# A minibinder against a locust methyltransferase-like protein

The starting design is a 94-residue minibinder that lays its β-sheet against a juvenile hormone acid O-methyltransferase-like protein from Schistocerca. Nothing here is measured in a laboratory: the structures are predicted, and each effect is judged from the computed interface.

Target sequence: MVFYTAFEEMAKDSRWARYMQDVEEFVSPYQHSEDQVSDFRQLLQSEGYQVLRCDVAPQVLFFPSEMQRRDFLKSVCPFLDRVPEDQKDNFLDDWLQRMEKLNGLSKDVGSSEEPKYYMHFNIMVAMARKL

Starting binder: RDVAEVFRELLGDSDSYIRRDDDELLVFARFRSEEEAEEFLEELREALDVEVHVLRYRGRTIFLVLFPREDDDDDLRVFSPIPGGGLFLFVPLR

This is the structural model for those sequences.
């Protein structure tokens, strides 16, 4: 997931590292799994579930403006409260820039003058029955 | 009764984002700790009559939320909130 990859990169940056020493607790436990679906399926099976579905599903969110997308990301960022007030915008800008380089953020100008702003990510989805 | 309205009531306005379409509910929520996530899941369990299971994986806690369905034996939807901060990504509505 691009949010987590960007956080892991920022945790190695000298500007941000002291606010992100626990970054591993804020990324998915599957972030570095070689096969996330297989690992999660096996966990569910070991807990007595019959797994009906286990997938990684691509998702996209639409935002009518860059500011609305930025405000969303600001609201869900777990590290911003730790960052000094005069550095919060720099932190958020760096996070957004890294996600953009990772293809997690995009902009479609389309055929009209109104650009559209997107966020791309993957989720892991499971459906299972308890035996 | 509406699952999206329940999430909105429990999460409030400032630390979450909810998108609803016909088949899916996508929820993003910021939890500052595993304890905060557990409190939310307890409230969700009471409000929606869902089951919450706690699992361990590589030293991490994983929460499973089971949504009952009337037309199948069981369906399980998985939330994987991260301790210290969390996202609820997907609730199938069907």

The binder's fifth strand pairs with a target strand, Leu76 making a backbone hydrogen bond to target Ala128. On one side, Tyr17 and Phe28 rest against target Leu61 and Phe72. On the other, Leu55 and Leu64 meet target Leu43 and Phe40 respectively, while Arg60 hydrogen-bonds to the backbone around target Glu24.

Each design is made from, and compared with, the best one so far, called the template. Residues belong to the binder unless marked as the target's.

## 1. Asp75Val and Ser80Pro

With Asp75Val and Ser80Pro together, the modelled interface improves. Asp75, on the fifth strand, only grazes the target, whereas valine sits against target Leu52 and Met127. In the following loop, proline reaches target Ile123, where serine has no lasting contact. Both put nonpolar side chains against nonpolar partners, a plausible source of the gain, though their shares cannot be separated. This design becomes the template.

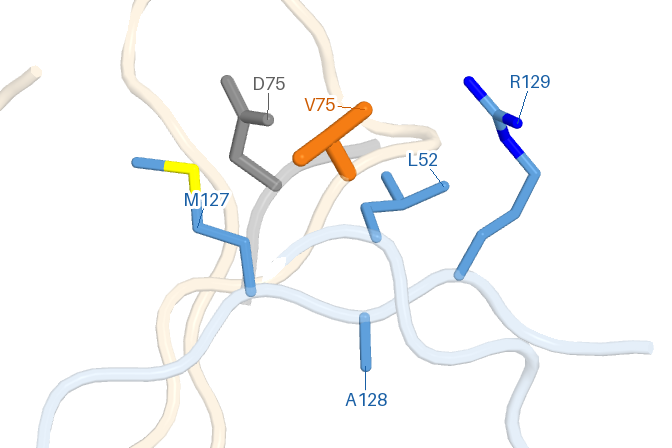
Asp75Val beside target Leu52, Met127, Ala128 and Arg129, with the old side chain gray, the new one orange and target residues blue. Throughout, dashed lines are the polar contacts of just the one model drawn; the description keeps to bonds found in a majority of the models.

## 2. Gly84Lys and Phe88Ile

Combining Gly84Lys with Phe88Ile leaves predicted binding essentially unchanged. The loop lysine forms a salt bridge with target Glu25, and isoleucine on the sixth strand touches target Phe3. Neighbouring Leu87, however, loses target Phe3 and Tyr4, so the new contacts may merely replace old ones. Neither substitution is kept.

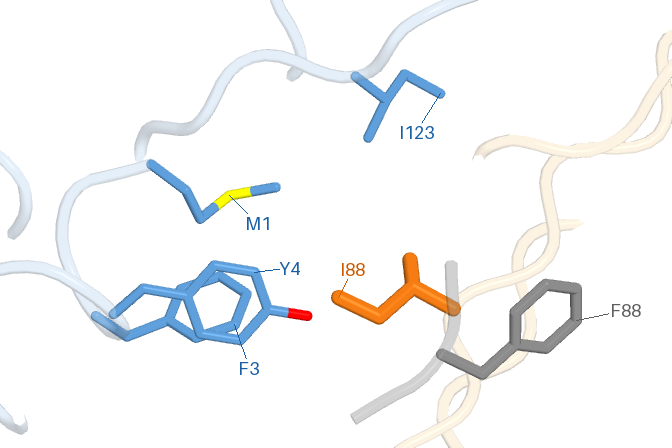
Phe88Ile with target Met1, Phe3, Tyr4 and Ile123.

## 3. Gly84Lys

Gly84Lys alone also brings no appreciable predicted change. Lysine lies against target Glu25, which glycine hardly reaches, but now makes a backbone hydrogen bond instead of the salt bridge. A charge pair that comes and goes probably contributes little, and the template stands.

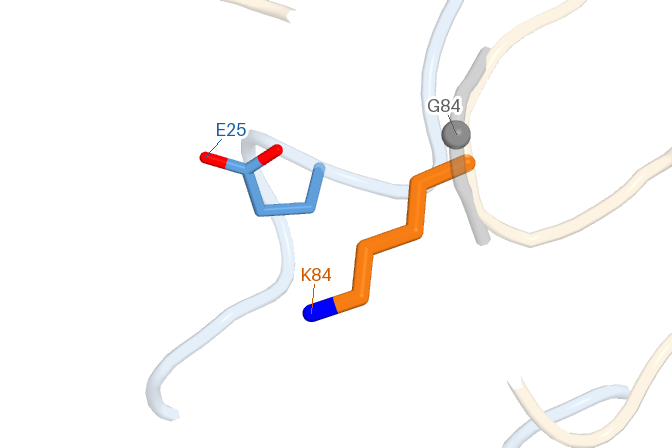
Gly84Lys next to target Glu25.

## 4. Arg19Gln

The modelled interface holds level with Arg19Gln, on the first strand. Like arginine, glutamine touches target Leu61 and hydrogen-bonds to the backbone of target Val60; it also bonds to that of target Phe62. In this pose a neutral amide appears able to do arginine's job, but it is not adopted.

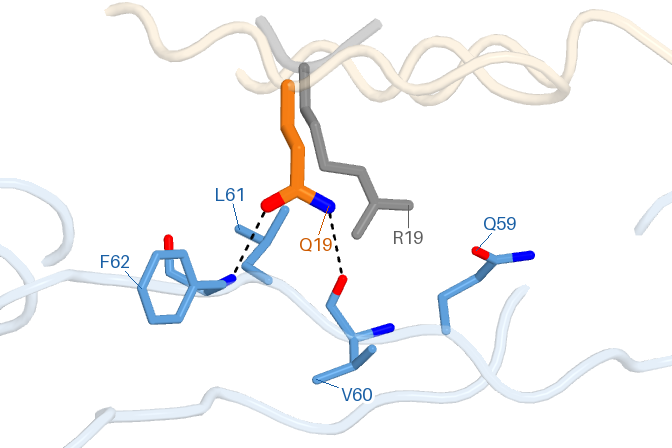
Arg19Gln with target Gln59, Val60, Leu61 and Phe62.

## 5. Arg19Ser, Glu24Asp, Ile62Val and Leu76Phe

Arg19Ser, Glu24Asp, Ile62Val and Leu76Phe together produce neither a predicted gain nor a loss. The shorter Ser19 and Asp24 fall out of contact, while Val62 still meets target Pro29. Phe76 keeps leucine's contacts and extends to target Lys130, and Asp72 gains a salt bridge with target Arg129. Gains at this end may offset losses on the first strands. The template is retained.

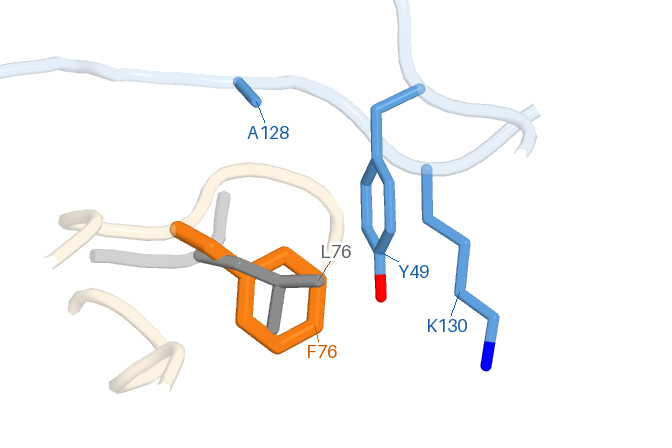
Leu76Phe among target Tyr49, Ala128 and Lys130.

## 6. Glu51Gln and Val78Ala

Predicted binding stays about the same with Glu51Gln and Val78Ala. Gln51, on the third strand, keeps the hydrogen bond to target Tyr49 but gives up the salt bridge to target Lys130. Ala78 loses side-chain contact with target Phe40, Ala126 and Met127, yet preserves its backbone bond to target Ala126. Strand pairing may matter more here than side-chain bulk. Neither change is carried forward.

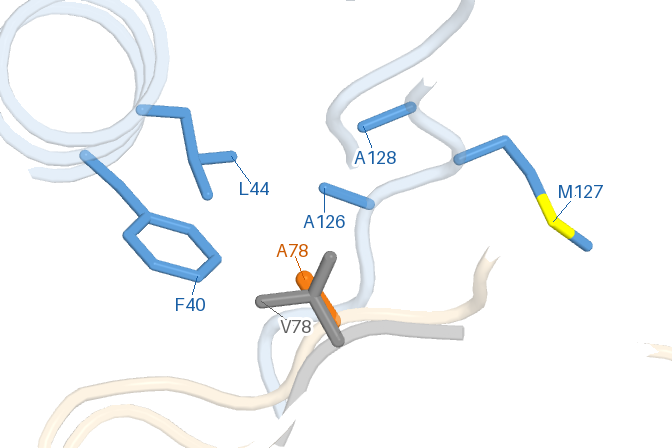
Val78Ala with target Phe40, Leu44, Ala126, Met127 and Ala128.

## 7. Asp74Tyr

The single substitution Asp74Tyr gives a predicted gain, and the binder shifts its pose. Asp74 only brushes the end of the target strand; Tyr74 makes the backbone hydrogen bond to target Ala128 previously held by Leu76. The pairing thus slides by two residues, putting Leu76 opposite target Ala126 and Val78 opposite target Met124. His53 gains target Glu47 and Tyr49, while Phe28 leaves target Leu61 and Phe72.

Tyrosine suits β-strands better than aspartate does, which may favor this register. The design becomes the template.

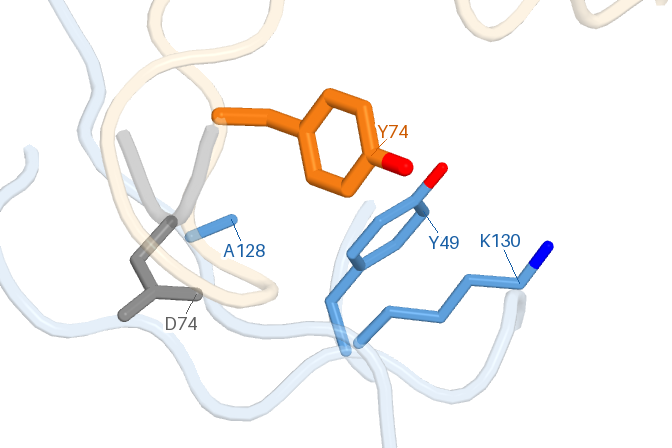
Asp74Tyr with target Tyr49, Ala128 and Lys130, the old binder laid onto the new pose.

## 8. Tyr57Val, Arg60Lys, Leu76Pro and Pro83Val

When Tyr57Val, Arg60Lys, Leu76Pro and Pro83Val are combined, the modelled interface deteriorates. Val57 loses the hydrogen bond to target Asp39, Val83 withdraws from target Val27 and Pro29, and Lys60 keeps arginine's hydrogen bonds. Pro76 touches more nonpolar surface but, lacking an amide hydrogen, drops the backbone bond to target Ala126; adjacent Arg77 also lets go. Broken strand pairing is a likely cause, though not an isolated one. The set is discarded.

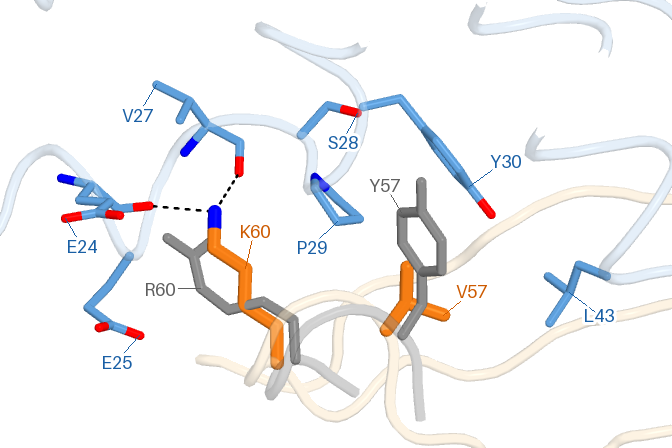
Arg60Lys and Tyr57Val with target Glu24, Glu25, Val27, Ser28, Pro29, Tyr30 and Leu43.

## 9. Arg19Gln

On the present template, Arg19Gln reduces predicted binding. Both side chains hydrogen-bond to the backbone of target Phe62, and the only contact lost is a distant one, between Pro81 and target Ser28. The contacts do not readily explain the result, but comparison with design 4 shows that tolerance in one pose need not transfer to another. Arginine stays.

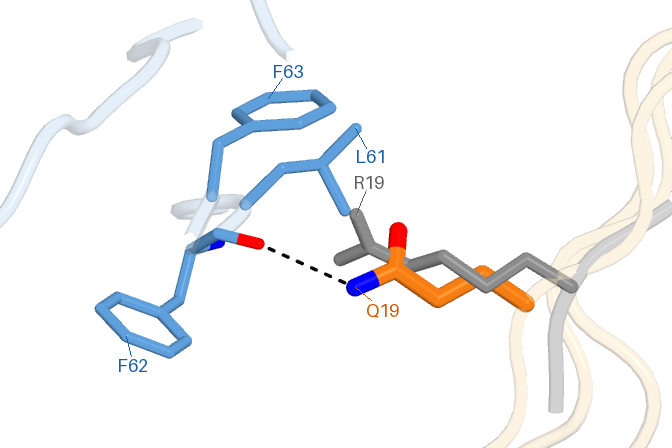
Arg19Gln beside target Leu61, Phe62 and Phe63.

## 10. Arg77Lys

Arg77Lys is neutral for the modelled interface. From the pairing strand, lysine still hydrogen-bonds to target Gln59 and lies along target Ile123, though it no longer reaches target Val125. A long aliphatic stem with a hydrogen-bonding tip seems sufficient. The template keeps arginine.

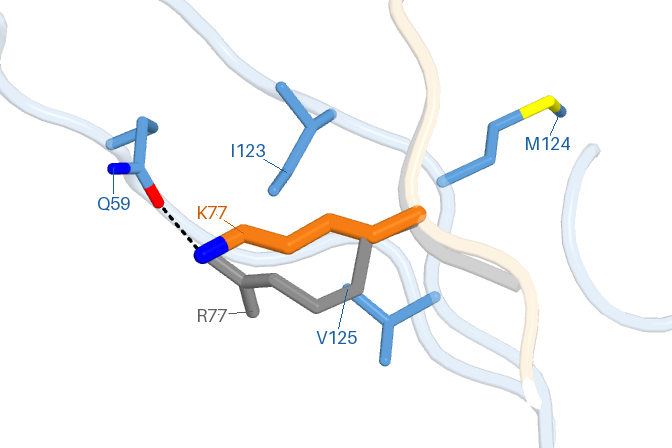
Arg77Lys with target Gln59, Ile123, Met124 and Val125.

## 11. Pro80Phe

Pro80Phe causes a large predicted loss. Proline touches target Met1, and its backbone accepts a hydrogen bond from target Tyr4. Phenylalanine instead lies against target Tyr4, Ser28 and Pro29 without that bond, and the preceding strand loses the Val75 contact with target Met127 and the Arg77 bond to target Gln59. Proline's compact, rigid ring probably sets the loop in a shape that supports the strand, and it remains.

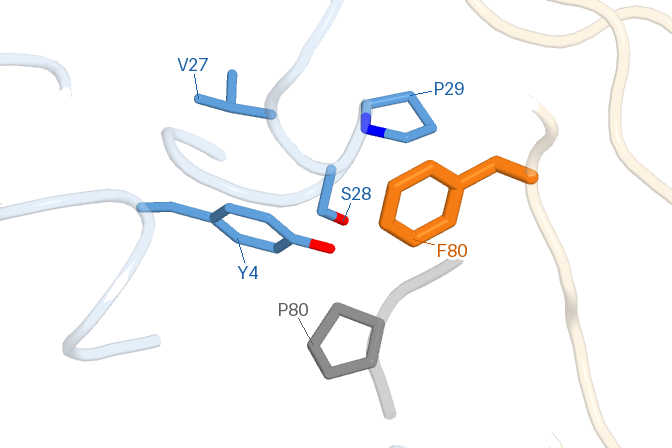
Pro80Phe with target Tyr4, Val27, Ser28 and Pro29, the old binder laid onto the new pose.

## 12. Pro83Ala

Further along the loop, Pro83Ala leaves predicted binding much as it was. Alanine trades proline's contacts with target Val27 and Pro29 for one with target Glu25, which Arg60 also engages. This part of the loop appears more adaptable than position 80. The template is unchanged.

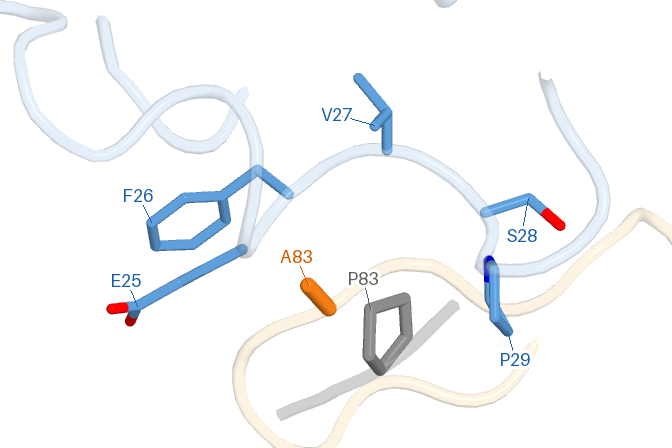
Pro83Ala alongside target Glu25, Phe26, Val27, Ser28 and Pro29.

## 13. Tyr57Val, Val78Ile, Phe79Val and Ile82Ser

Predicted binding is improved by Tyr57Val, Val78Ile, Phe79Val and Ile82Ser together. Val57 gives up target Asp39 for the nonpolar target Leu43. Ile78 preserves the backbone pairing, and Val79 retains phenylalanine's partners, target Met1 and Phe121.

Whereas Ile82 merely skims target Tyr4, Ser82 hydrogen-bonds to the backbone of target Phe26 and nestles against it and target Val27. Gly84 adds a backbone bond to target Glu25. A small polar residue may let the loop settle closer, but no substitution can be credited alone. All four enter the template.

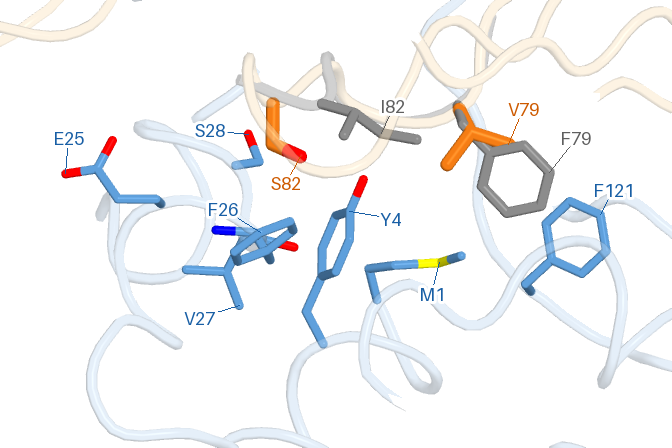
Phe79Val and Ile82Ser with target Met1, Tyr4, Glu25, Phe26, Val27, Ser28 and Phe121.

## 14. Arg19Gln and Leu26Ile

Pairing Arg19Gln with Leu26Ile brings a predicted loss. Gln19 loses both the backbone bond to target Phe62 and the contact with target Phe63. On the second strand, Ile26 keeps target Leu61 but not target Phe72, and further away Ser82 disengages. Both replacements may lack the reach for this aromatic patch, and neither is kept.

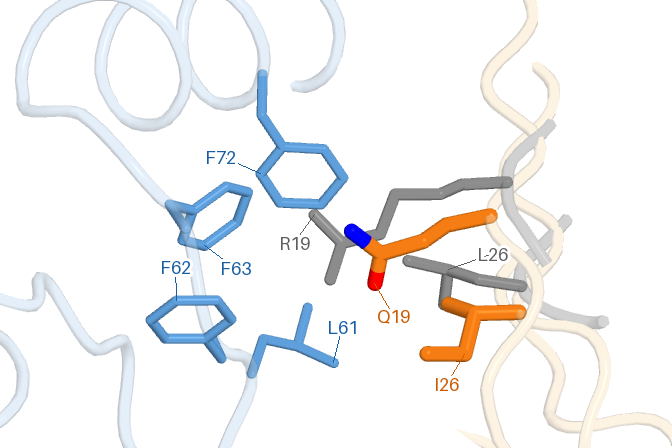
Arg19Gln and Leu26Ile with target Leu61, Phe62, Phe63 and Phe72.

## 15. Arg60Lys and Leu76Tyr

The modelled interface deteriorates with Arg60Lys and Leu76Tyr. Lys60 maintains the hydrogen bonds to the backbone of target Glu24 and Val27. Tyr76 still pairs with target Ala126 but loses leucine's contact with target Phe40, and its neighbours Val75 and Arg77 lose target Met127 and Ile123 respectively. In this register, a large polar ring may fit poorly beside the target helix. The template stands.

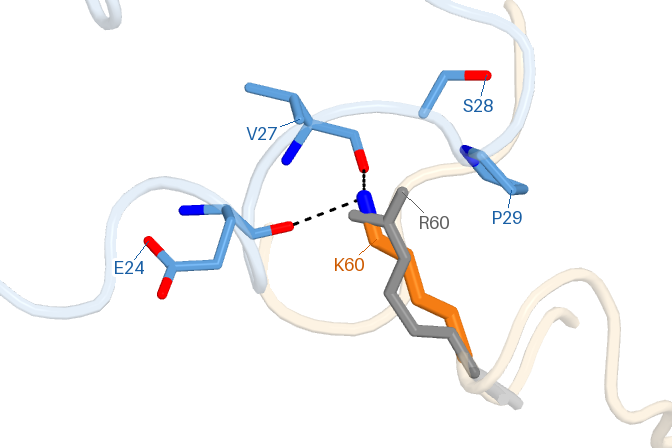
Arg60Lys with target Glu24, Val27, Ser28 and Pro29.

## 16. Asp15Tyr and Val79Phe

Asp15Tyr with Val79Phe sharply reduces predicted binding. The pose shifts, and neither new ring finds a stable partner: position 15 loses its faint touch on target Ser75, and position 79 leaves target Met1 and Phe121. Earlier templates accommodate Phe79, so its size alone is an unlikely explanation; Tyr15 or the altered surroundings may be responsible. Both are dropped.

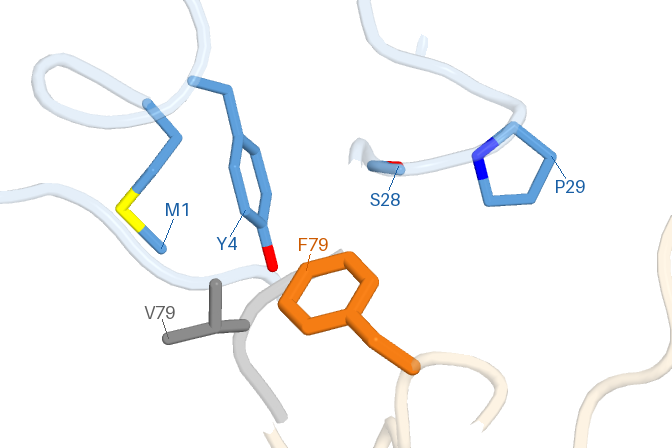
Val79Phe with target Met1, Tyr4, Ser28 and Pro29, the old binder laid onto the new pose.

## 17. Arg60Lys

By itself, Arg60Lys leaves predicted binding unchanged. Lysine, on the fourth strand, keeps the hydrogen bond to the backbone of target Glu24, loses that to target Val27 and leans on target Pro29. Either long cationic donor seems to serve, which points to Leu76Tyr, alone or in combination, as the liability in design 15. Arginine is retained.

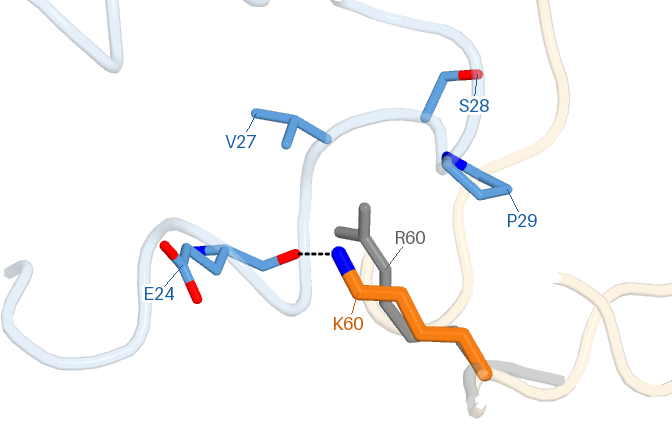
Arg60Lys near target Glu24, Val27, Ser28 and Pro29.

## 18. Arg19Gln, Val57Tyr, Pro80Thr and Ser82Ile

A large predicted loss follows Arg19Gln, Val57Tyr, Pro80Thr and Ser82Ile. Gln19 exchanges target Phe63 for target Leu61, and Tyr57 regains target Asp39 at the expense of target Leu43. Thr80 loses the hydrogen bond to target Tyr4, while Ile82 has no hydroxyl and loses the bond to target Phe26. The result is consistent with a need for Pro80, although the blame cannot be apportioned. None is adopted.

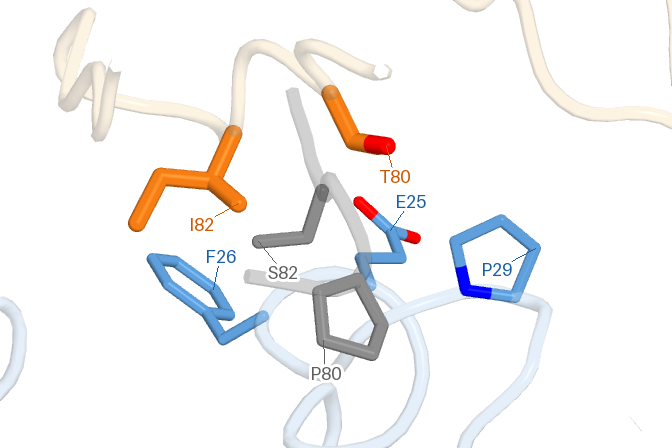
Ser82Ile and Pro80Thr with target Glu25, Phe26 and Pro29, the old binder laid onto the new pose.

## 19. Tyr74Asp, Pro81Glu, Ser82Val and Phe90Pro

With Tyr74Asp, Pro81Glu, Ser82Val and Phe90Pro, the modelled interface deteriorates greatly and the pose moves. Asp74 loses the pairing with target Ala128, Glu81 loses proline's light contacts, and Val82 forfeits the bond to target Phe26. On the sixth strand, Pro90 keeps target Ile123 but abandons target Gln59, Leu61 and Phe121. Several anchors go at once, so the cause is probably shared. The template is kept.

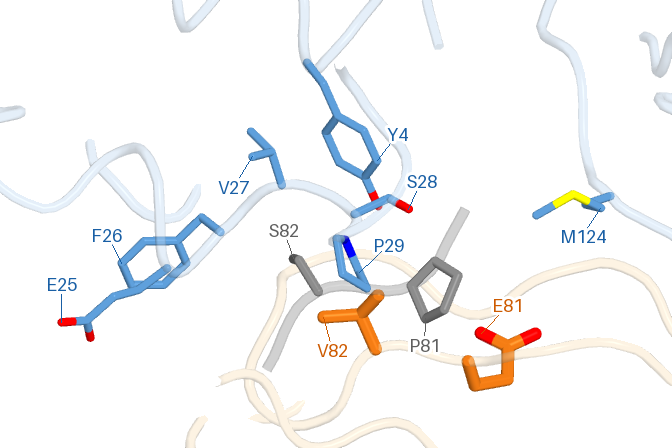
Ser82Val and Pro81Glu with target Tyr4, Glu25, Phe26, Val27, Ser28, Pro29 and Met124.

## The resulting binder

Design 13 is the best overall, with a confidently modelled interface and predicted binding far better than the start's. It carries Tyr57Val, Asp74Tyr, Asp75Val, Val78Ile, Phe79Val, Ser80Pro and Ile82Ser.

Final binder: RDVAEVFRELLGDSDSYIRRDDDELLVFARFRSEEEAEEFLEELREALDVEVHVLRVRGRTIFLVLFPREDDDYVLRIVPPSPGGGLFLFVPLR

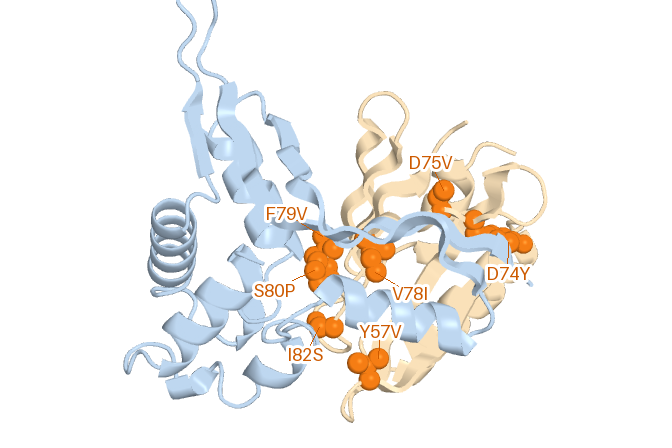
The whole final complex, target pale blue and binder pale orange, with side chains that differ from the start as orange spheres.

## What the predictions favor for this target

The predictions favor an unbroken binder strand pairing with target Met124, Ala126 and Ala128, through Ile78, Leu76 and Tyr74. Along it, Val75 supplies a nonpolar partner for target Met127, Leu76 does so for target Phe40, and arginine or lysine at 77 reaches target Gln59.

In the following loop, the preferred design has rigid Pro80 against target Tyr4 and small, polar Ser82 at the backbone of target Phe26. Position 60 accepts either arginine or lysine near target Glu24. On the flanks, Val57 meets target Leu43, Leu26 and Phe90 cover target Leu61 and nearby aromatics, and Arg19 is preferred to glutamine at target Phe62.

The models argue against aspartate at 74 and phenylalanine at 80 and, on evidence from combined substitutions only, against proline or tyrosine at 76, proline at 90 and branched nonpolar residues at 82. Lysine at 84 offers no predicted gain where tested, and any substitution deserves a fresh look once the pose changes.